Designing a minibinder against a response regulator domain from Chloroflexota

How does a small helical protein hold a surface that mixes aromatic rings, charged side chains and exposed backbone? It must cover nonpolar patches while compensating every polar group it takes away from water. That is the problem posed here by a response regulatory domain-containing protein from Chloroflexota, whose sequence below may represent just one domain.

Target sequence: MDKVILIVEDDTGLWSMYRHVLRDCTYPLLFARSGDEALTALETKQPVLIFLDIRLPIVSGEDILEKIHQEPRLISTPVVVTTSMREDDIHIPGSYYLRKPIRPETIRDYAERLLHINA

Starting binder, 67 residues long: SEAQRQEMLTLLRGQLKMAKKNLRKVEAALRRMGDKGSPEYRRKAFLAANLRFMIRDTEEMIREAEQ

Co-folded model of the target and the binder:
């Protein structure tokens, strides 16, 4: 399976930010706009890092996160959840949480550090 | 910068503390479950393993940032 950085985010305006701050990463970026696209990516690719917006249309990001946490291939894959909600209001164990708005440098720093450790 | 490094350390230390708290809760729940072959037991055991990986990664990130 091909290794990717998976970005689950329905706001395509944010895709350019991800492309910019992650432009020097050695893994290709794969974008998913919906839960269905994310599930397809999880079945066909090997994500080495996942950025997941918890607020997705139709299929909730919480449901996607639960499926990630049931997949043995992803047992050690870091998941960074982005949310506009307070941490106390949404807490699913096993993921990093970043509260929006997130500085682009924070995205880059998390990606670089997590990829370095798991490389 | 030193200010950015300290902000990252504060964030990572908070995430580490919460992950350790969550792991203790999950391990306690696993000890109380009677059917260790059930899907519910498997999901919770998977979560414990996932939390252990997260804790190891976060501790390493903290060590690197403290240098």
């Amino acid at each position: 399976m091909d290794k990717v950085i998976l970005i689950v985010e329905d706001d395509t305006g944010l895709w350019s930010m991800y492309r910019h701050v992650l432009r020097d990463c050695t893994y290709p970026l794969l974008f998913a706009r919906s839960g269905d696209e994310a599930l397809t990516a999880l079945e066909t690719k090997q994500p080495v890092l996942i950025f997941l917006d918890i607020r997705l249309p139709i299929v909730s990001g919480e449901d996607i996160l639960e499926k990630i946490h049931q997949e043995p291939r992803l047992i050690s894959t870091p998941v960074v959840v982005t949310t506009s909600m307070r941490e106390d209001d949404i807490h699913i164990p096993g993921s990093y949480y970043l509260r929006k708005p997130i500085r682009p440098e924070t995205i880059r720093d998390y990606a670089e550090r997590l990829l370095h450790i798991n490389a | 910068s030193e200010a950015q490094r300290q902000e990252m350390l504060t964030l990572l230390r908070g995430q580490l503390k919460m992950a350790k708290k969550n792991l203790r809760k999950v391990e306690a729940a696993l000890r109380r479950m009677g059917d260790k072959g059930s899907p519910e037991y498997r999901r919770k055991a998977f979560l414990a393993a996932n939390l252990r990986f997260m804790i190891r990664d976060t501790e390493e990130m903290i060590r690197e940032a403290e240098q």

Every structure and binding outcome described here comes from computational prediction, not measurement. The binder meets the target with two helices. Each candidate makes one substitution in the baseline, meaning the best design so far.

What happens with M54I, where a methionine in the binder's second helix rests on the target's G94, S95 and Y96? Predicted affinity decreases sharply, and the starting design remains the baseline. Isoleucine touches the same residues, but the binder shifts, gaining some contacts elsewhere while its M8 leaves the target's D109 and Y110. A side chain that branches close to the backbone probably cannot lie here as flexible methionine does.

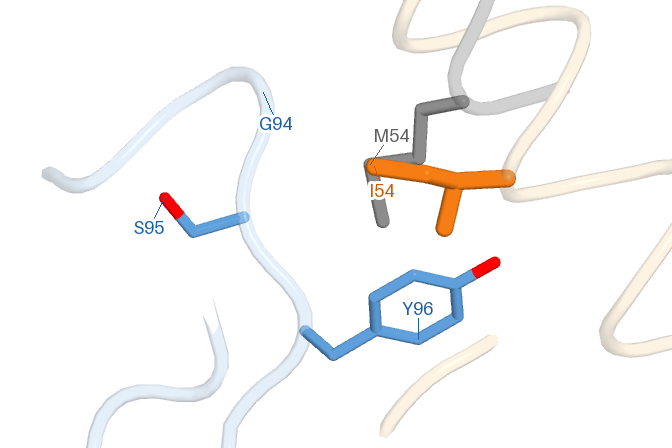
M54I beside the target's G94, S95 and Y96, with the old side chain gray, the new one orange and target residues blue. Only one of the repeated predictions is pictured each time, with dashes for its possible hydrogen bonds; some don't hold up in repeat predictions, and the text doesn't count them.

What about Q4R, early in the first helix, where glutamine has no steady contact with the target? This substitution is expected to enhance affinity, and it joins the baseline. Arginine forms a salt bridge with the target's D109, lies against E105 and hydrogen bonds to its backbone. Reaching this acidic patch apparently outweighs the nearby positive charges of the target's R103 and R108.

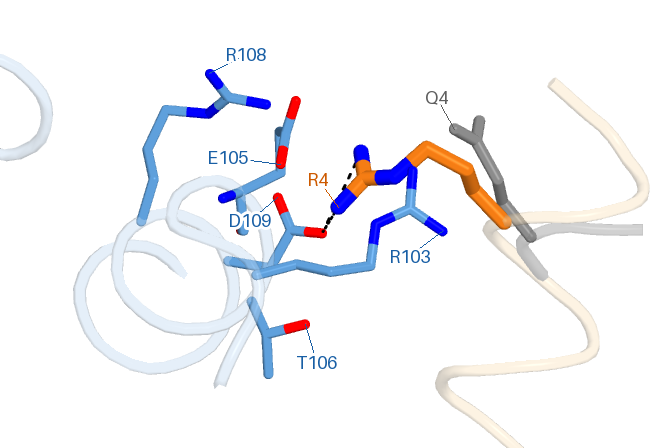
Q4R with the target's R103, E105, T106, R108 and D109.

The binder's Q15 lies on the target's Y96 and hydrogen bonds to the backbone of Y97, so what does shortening it with Q15N do? The candidate is inferior by the score and is set aside. Asparagine keeps both interactions and adds a hydrogen bond to the target's Y110, so the contacts do not explain the loss. Perhaps the shorter amide reaches its partners with poorer geometry.

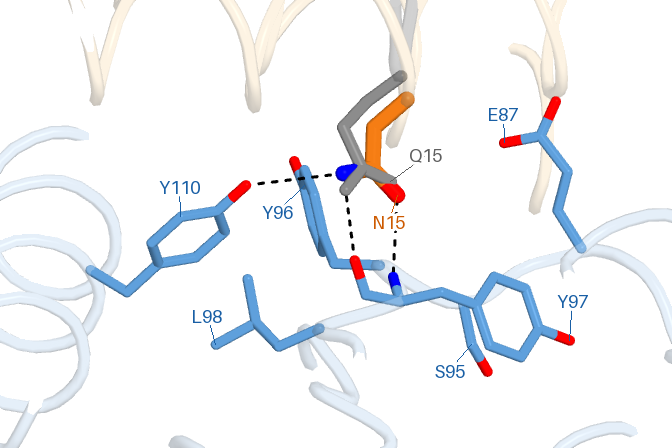
Q15N with target residues including Y96, Y97 and Y110.

How does M8F fare, replacing a first-helix methionine that sits against the target's D109 and Y110? It is predicted to stabilize the complex, so the baseline now carries both R4 and F8. Phenylalanine keeps those partners and also reaches the target's R113, although the binder's L12 loses touch with Y110. A broad, rigid, nonpolar side chain plausibly covers this helical surface better.

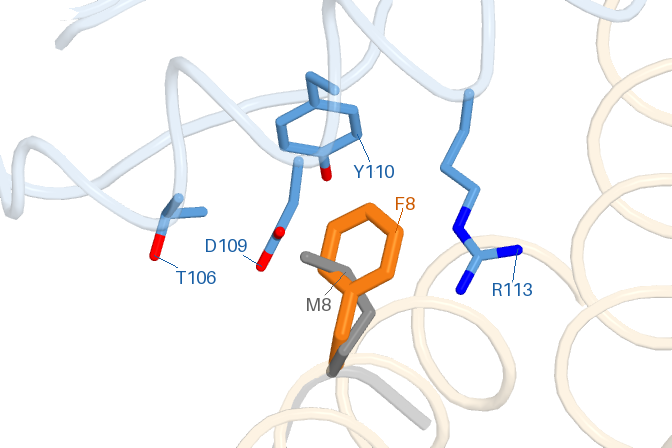
M8F with the target's T106, D109, Y110 and R113.

In the second helix, the binder's D57 lies against the target's I117; how would valine do there, in D57V? Predicted binding falls steeply, and aspartate stays. Valine still touches I117, but farther along the helix the binder's F46 and F53 lose the target's I75. Valine is a poor helix former and cannot offer the hydrogen bond to the target's N118 that aspartate makes in the starting model. Either could matter.

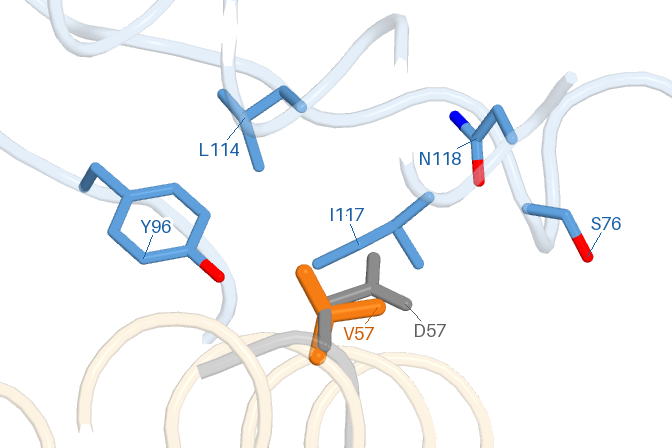
D57V with target residues including L114, I117 and N118.

What if F8T puts a small polar residue where the binder's ring meets the target's D109, Y110 and R113? This is predicted to destabilize the complex severely, and F8 is retained. The model cannot place the candidate reliably, so there are no new contacts to interpret. Threonine probably offers too little nonpolar surface to cover the patch.

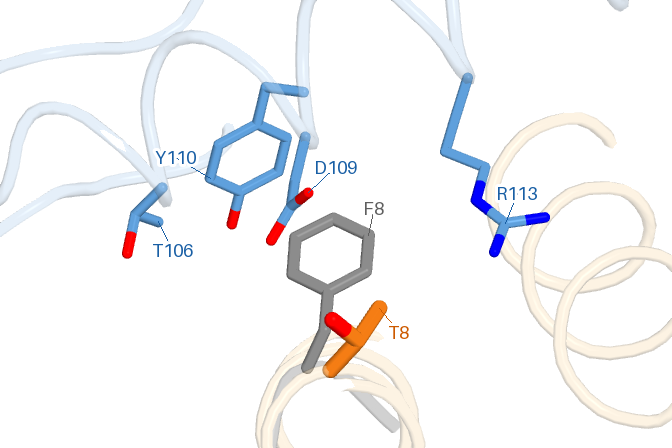
F8T laid onto the earlier design's pose, with the target's T106, D109, Y110 and R113.

Near the binder's C terminus, A65 only grazes the target's R113, so what follows from A65R? The candidate is far inferior by the score, leaving the baseline unchanged. Again, no dependable binding arrangement emerges. Repulsion between the two arginines is a reasonable suspicion, but without a trustworthy structure it remains a guess.

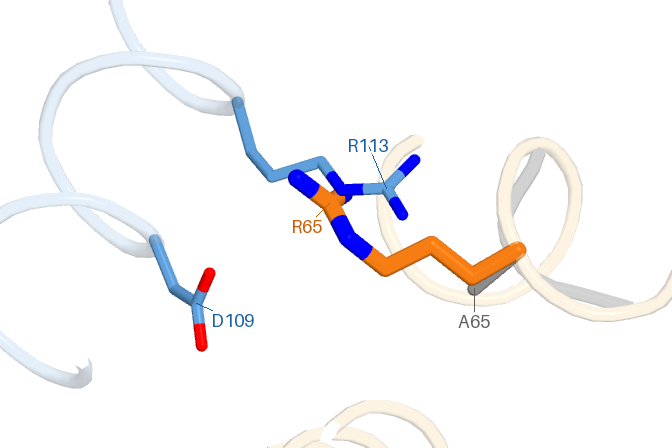
A65R laid onto the earlier design's pose, with the target's D109 and R113.

And A65W, which puts a large uncharged ring in place of that same alanine beside the target's R113? It too is expected to reduce affinity greatly and is dropped. Tryptophan does settle against R113, and the binder's E64 gains a salt bridge to that arginine, so the contacts give no reason for the decline. Charge repulsion cannot account for both results at position 65; bulk may be poorly tolerated.

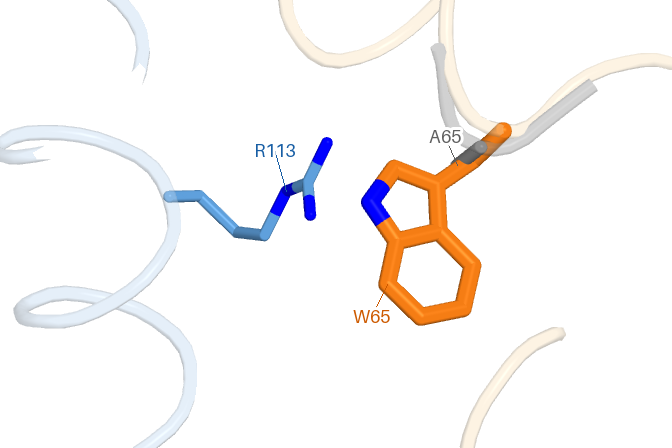
A65W with the target's R113.

The binder's R4 pairs with the target's D109 and hydrogen bonds to T106 and the E105 backbone; what does R4H change? Predicted affinity is about the same, and the baseline keeps arginine. Histidine lies against E105 and D109 and hydrogen bonds to the latter. This suggests that engaging the acidic patch matters more than forming a true salt bridge.

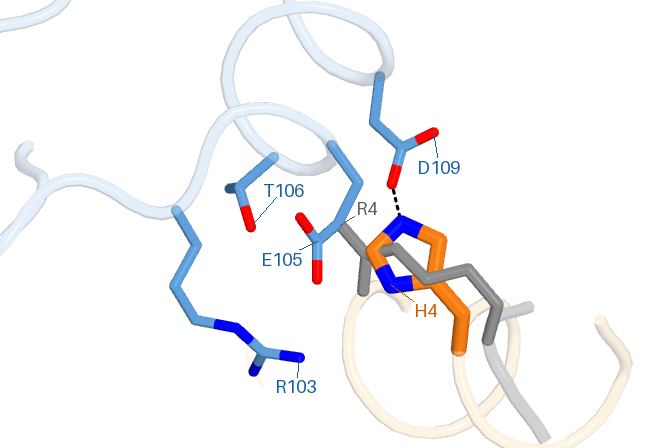
R4H with the target's R103, E105, T106 and D109.

Back where the binder's D57 meets the target's I117, what does the longer, unbranched side chain of D57M bring? It is predicted to diminish binding and is not kept. Methionine trades I117 for the target's P78 and L114, while the binder's F46 and F53 again come off I75. Since methionine suits helices well, helix preference alone seems unable to explain this position, and the missing carboxylate becomes the likelier cause.

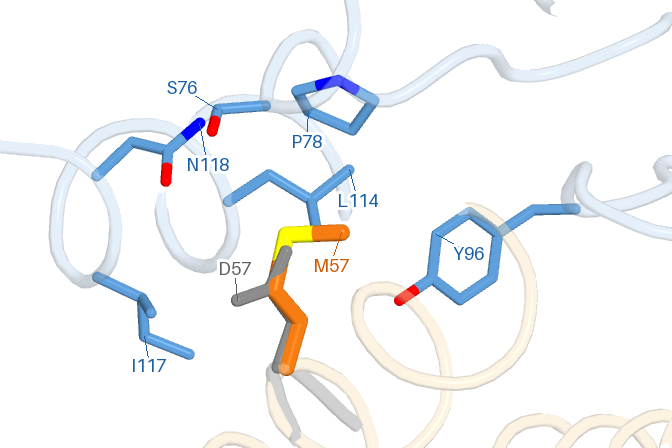
D57M with target residues including P78, L114 and I117.

What comes of L11Y, at a first-helix leucine resting on the target's Y110? Predicted affinity decreases by a large margin, so leucine remains. Tyrosine retains Y110, touches the target's L98 and hydrogen bonds to the backbone of Y97. Those additions do not explain the result, though the larger ring may crowd a space that fits leucine.

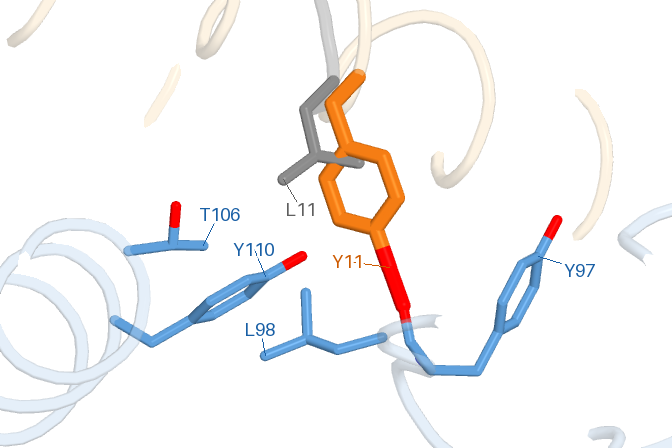
L11Y with the target's Y97, L98, T106 and Y110.

Suppose D57G removes the binder side chain that lies against the target's I117; what then? The candidate is expected to reduce affinity markedly, and D57 stays. Glycine scarcely reaches the target's Y96 and I117, and the binder's F46 loses I75 once more. Glycine probably loosens the helix as well. All three replacements lack aspartate's polar tip, and all disturb the distant packing on I75.

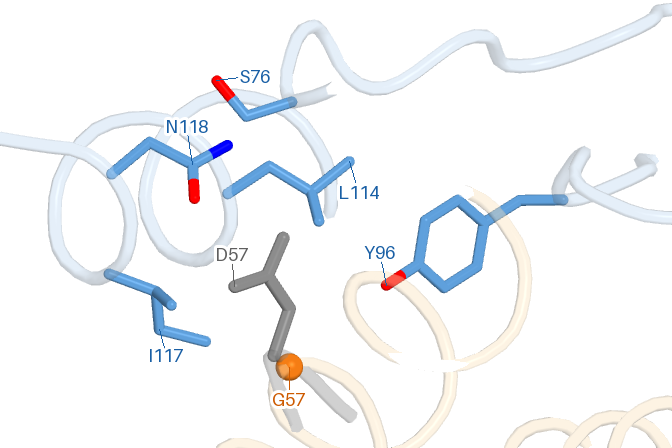
D57G with target residues including Y96, I117 and N118.

The binder's N50, in the second helix, touches the target's H69 and hydrogen bonds to it and to the I75 backbone; how does N50W compare? It is far inferior by the score and is discarded. Tryptophan spreads over the target's I68, H69, L74, I75, T77 and V79 and bonds to the H69 backbone, but loses the bond to I75. Despite all that packing, the ring may be covering loop backbone groups that need polar partners.

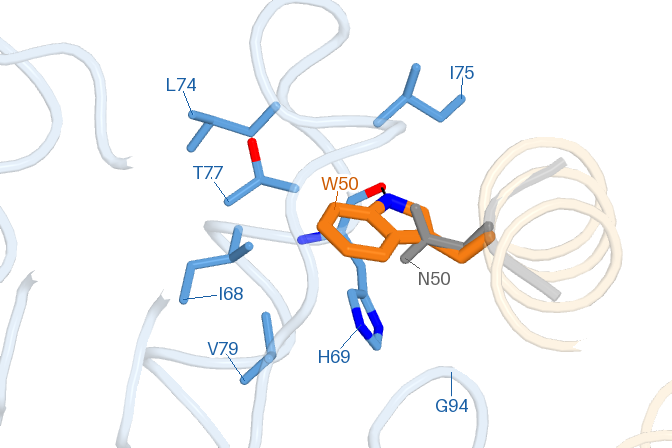
N50W with the target's I68, H69, L74, I75, T77, V79 and G94.

What does N50R do in place of the same asparagine, the partner of the target's H69 and I75? It is predicted to boost binding, and R50 enters the baseline alongside R4 and F8. Arginine lies along H69 and I75 and hydrogen bonds to the target backbone at L74, I75, T77 and G94. Its guanidinium group is rich in hydrogen bond donors, which likely suits the carbonyl oxygens of these loops. Elsewhere, the binder's L12 regains Y110 and its E64 pairs with R113.

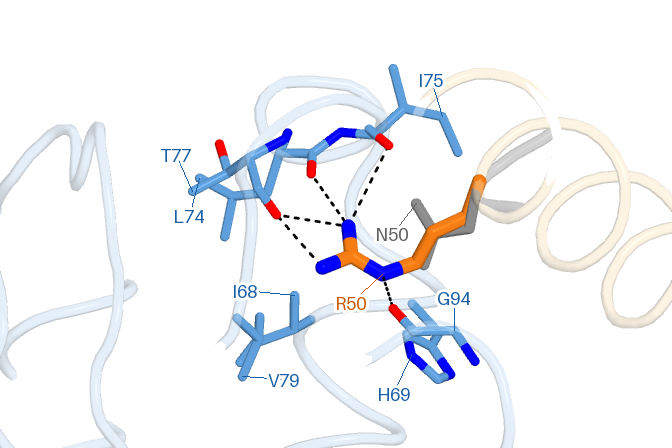
N50R with target residues including H69, L74, I75, T77 and G94.

What does A65E yield, placing an acid where the binder's alanine brushes the target's R113? The score is essentially level, and alanine is kept. Glutamate forms a salt bridge with R113, but the binder's E64 already provides one, and an exposed ion pair may barely repay the water it displaces. Position 65 thus seems to tolerate a long acidic side chain, though not a basic or bulky aromatic one.

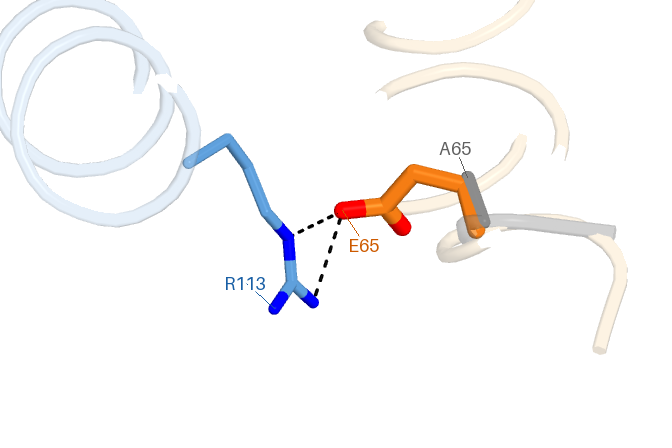
A65E with the target's R113.

How about R50M, exchanging the binder arginine that bonds to the target backbone at L74, I75, T77 and G94 for a long nonpolar chain? This is predicted to destabilize the complex strongly, so R50 remains. Methionine only skims I75, T77 and G94, and the hydrogen bonds vanish. Together with tryptophan, it suggests that length and bulk cannot stand in for a well-placed set of donors.

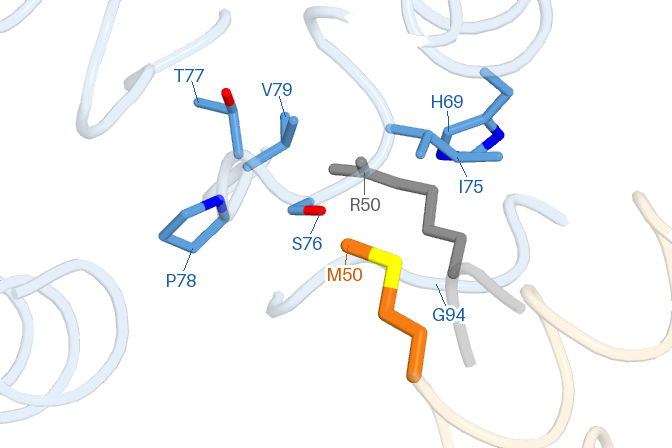
R50M with target residues including H69, I75, T77 and G94.

The binder's F8 now rests on the target's D109 and Y110, so where does F8L leave things? Predicted affinity hardly moves, and phenylalanine stays in the baseline. Leucine covers both residues and reaches R113. The patch apparently needs no aromatic ring, just a substantial nonpolar side chain, with leucine and phenylalanine perhaps fitting more snugly than flexible methionine.

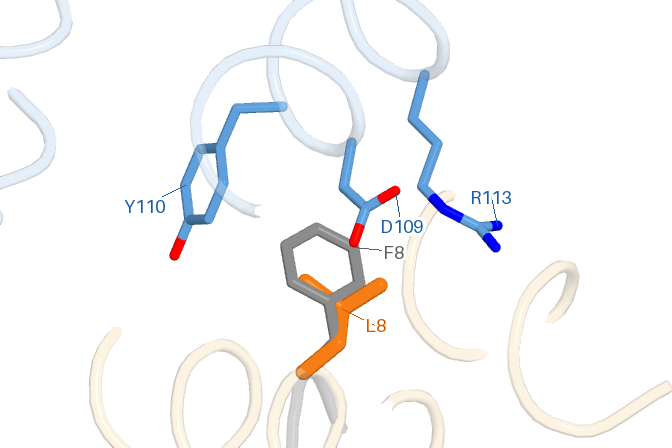
F8L with the target's D109, Y110 and R113.

What does reversing a charge with E60K do, where a second-helix glutamate leans on the target's I117? Binding is predicted to be much the same, and E60 is retained. Lysine also leans on I117, with a few contacts gained and lost elsewhere. The contact probably uses the hydrocarbon stem that both residues share, leaving the charged tip in water.

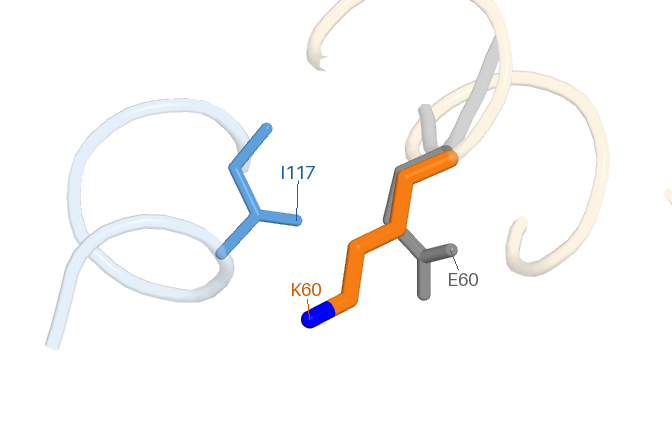
E60K with the target's I117.

The best design overall carries Q4R, M8F and N50R. It is far superior to the starting design by the score, and its interface is modelled with confidence.

Final sequence: SEARRQEFLTLLRGQLKMAKKNLRKVEAALRRMGDKGSPEYRRKAFLAARLRFMIRDTEEMIREAEQ

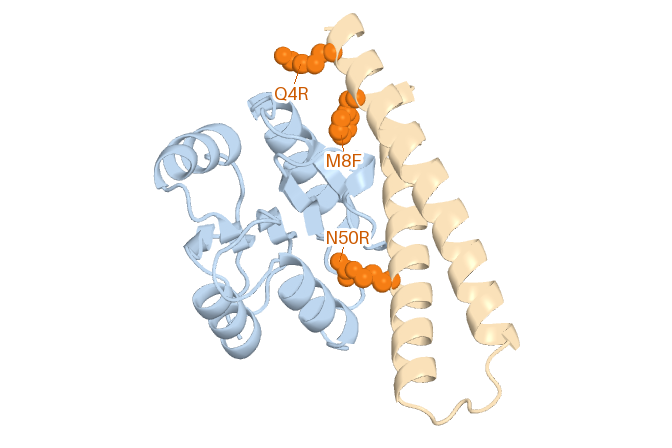
The final complex, with the target pale blue, the binder pale orange and the side chains that differ from the start as orange spheres.

So what does this target want from a binder? Along the first helix, the predictions favor phenylalanine or leucine at position 8 and leucine at 11 against the target's Y110, with glutamine at 15 reaching the Y97 backbone. Arginine or histidine suits position 4 near the target's E105 and D109, although R4 is not among the steady contacts of the final model.

Along the second helix, they favor arginine at 50 to satisfy the target's loop backbone, methionine at 54 across G94 to Y96, and aspartate at 57 beside I117 and N118. The binder's F46 and F53 on the target's I75, and its M61 on Y96 and Y110, also carry the modelled interface, though none was varied. Position 60 accepts either charge, and 65 can stay small.

The predictions argue against threonine at binder position 8, tyrosine at 11, a shorter amide at 15, tryptophan or methionine at 50, isoleucine at 54, giving up aspartate at 57, and arginine or tryptophan at 65. Added contacts alone are a poor guide; the favored side chains appear to match both the space available and the polarity of what they cover.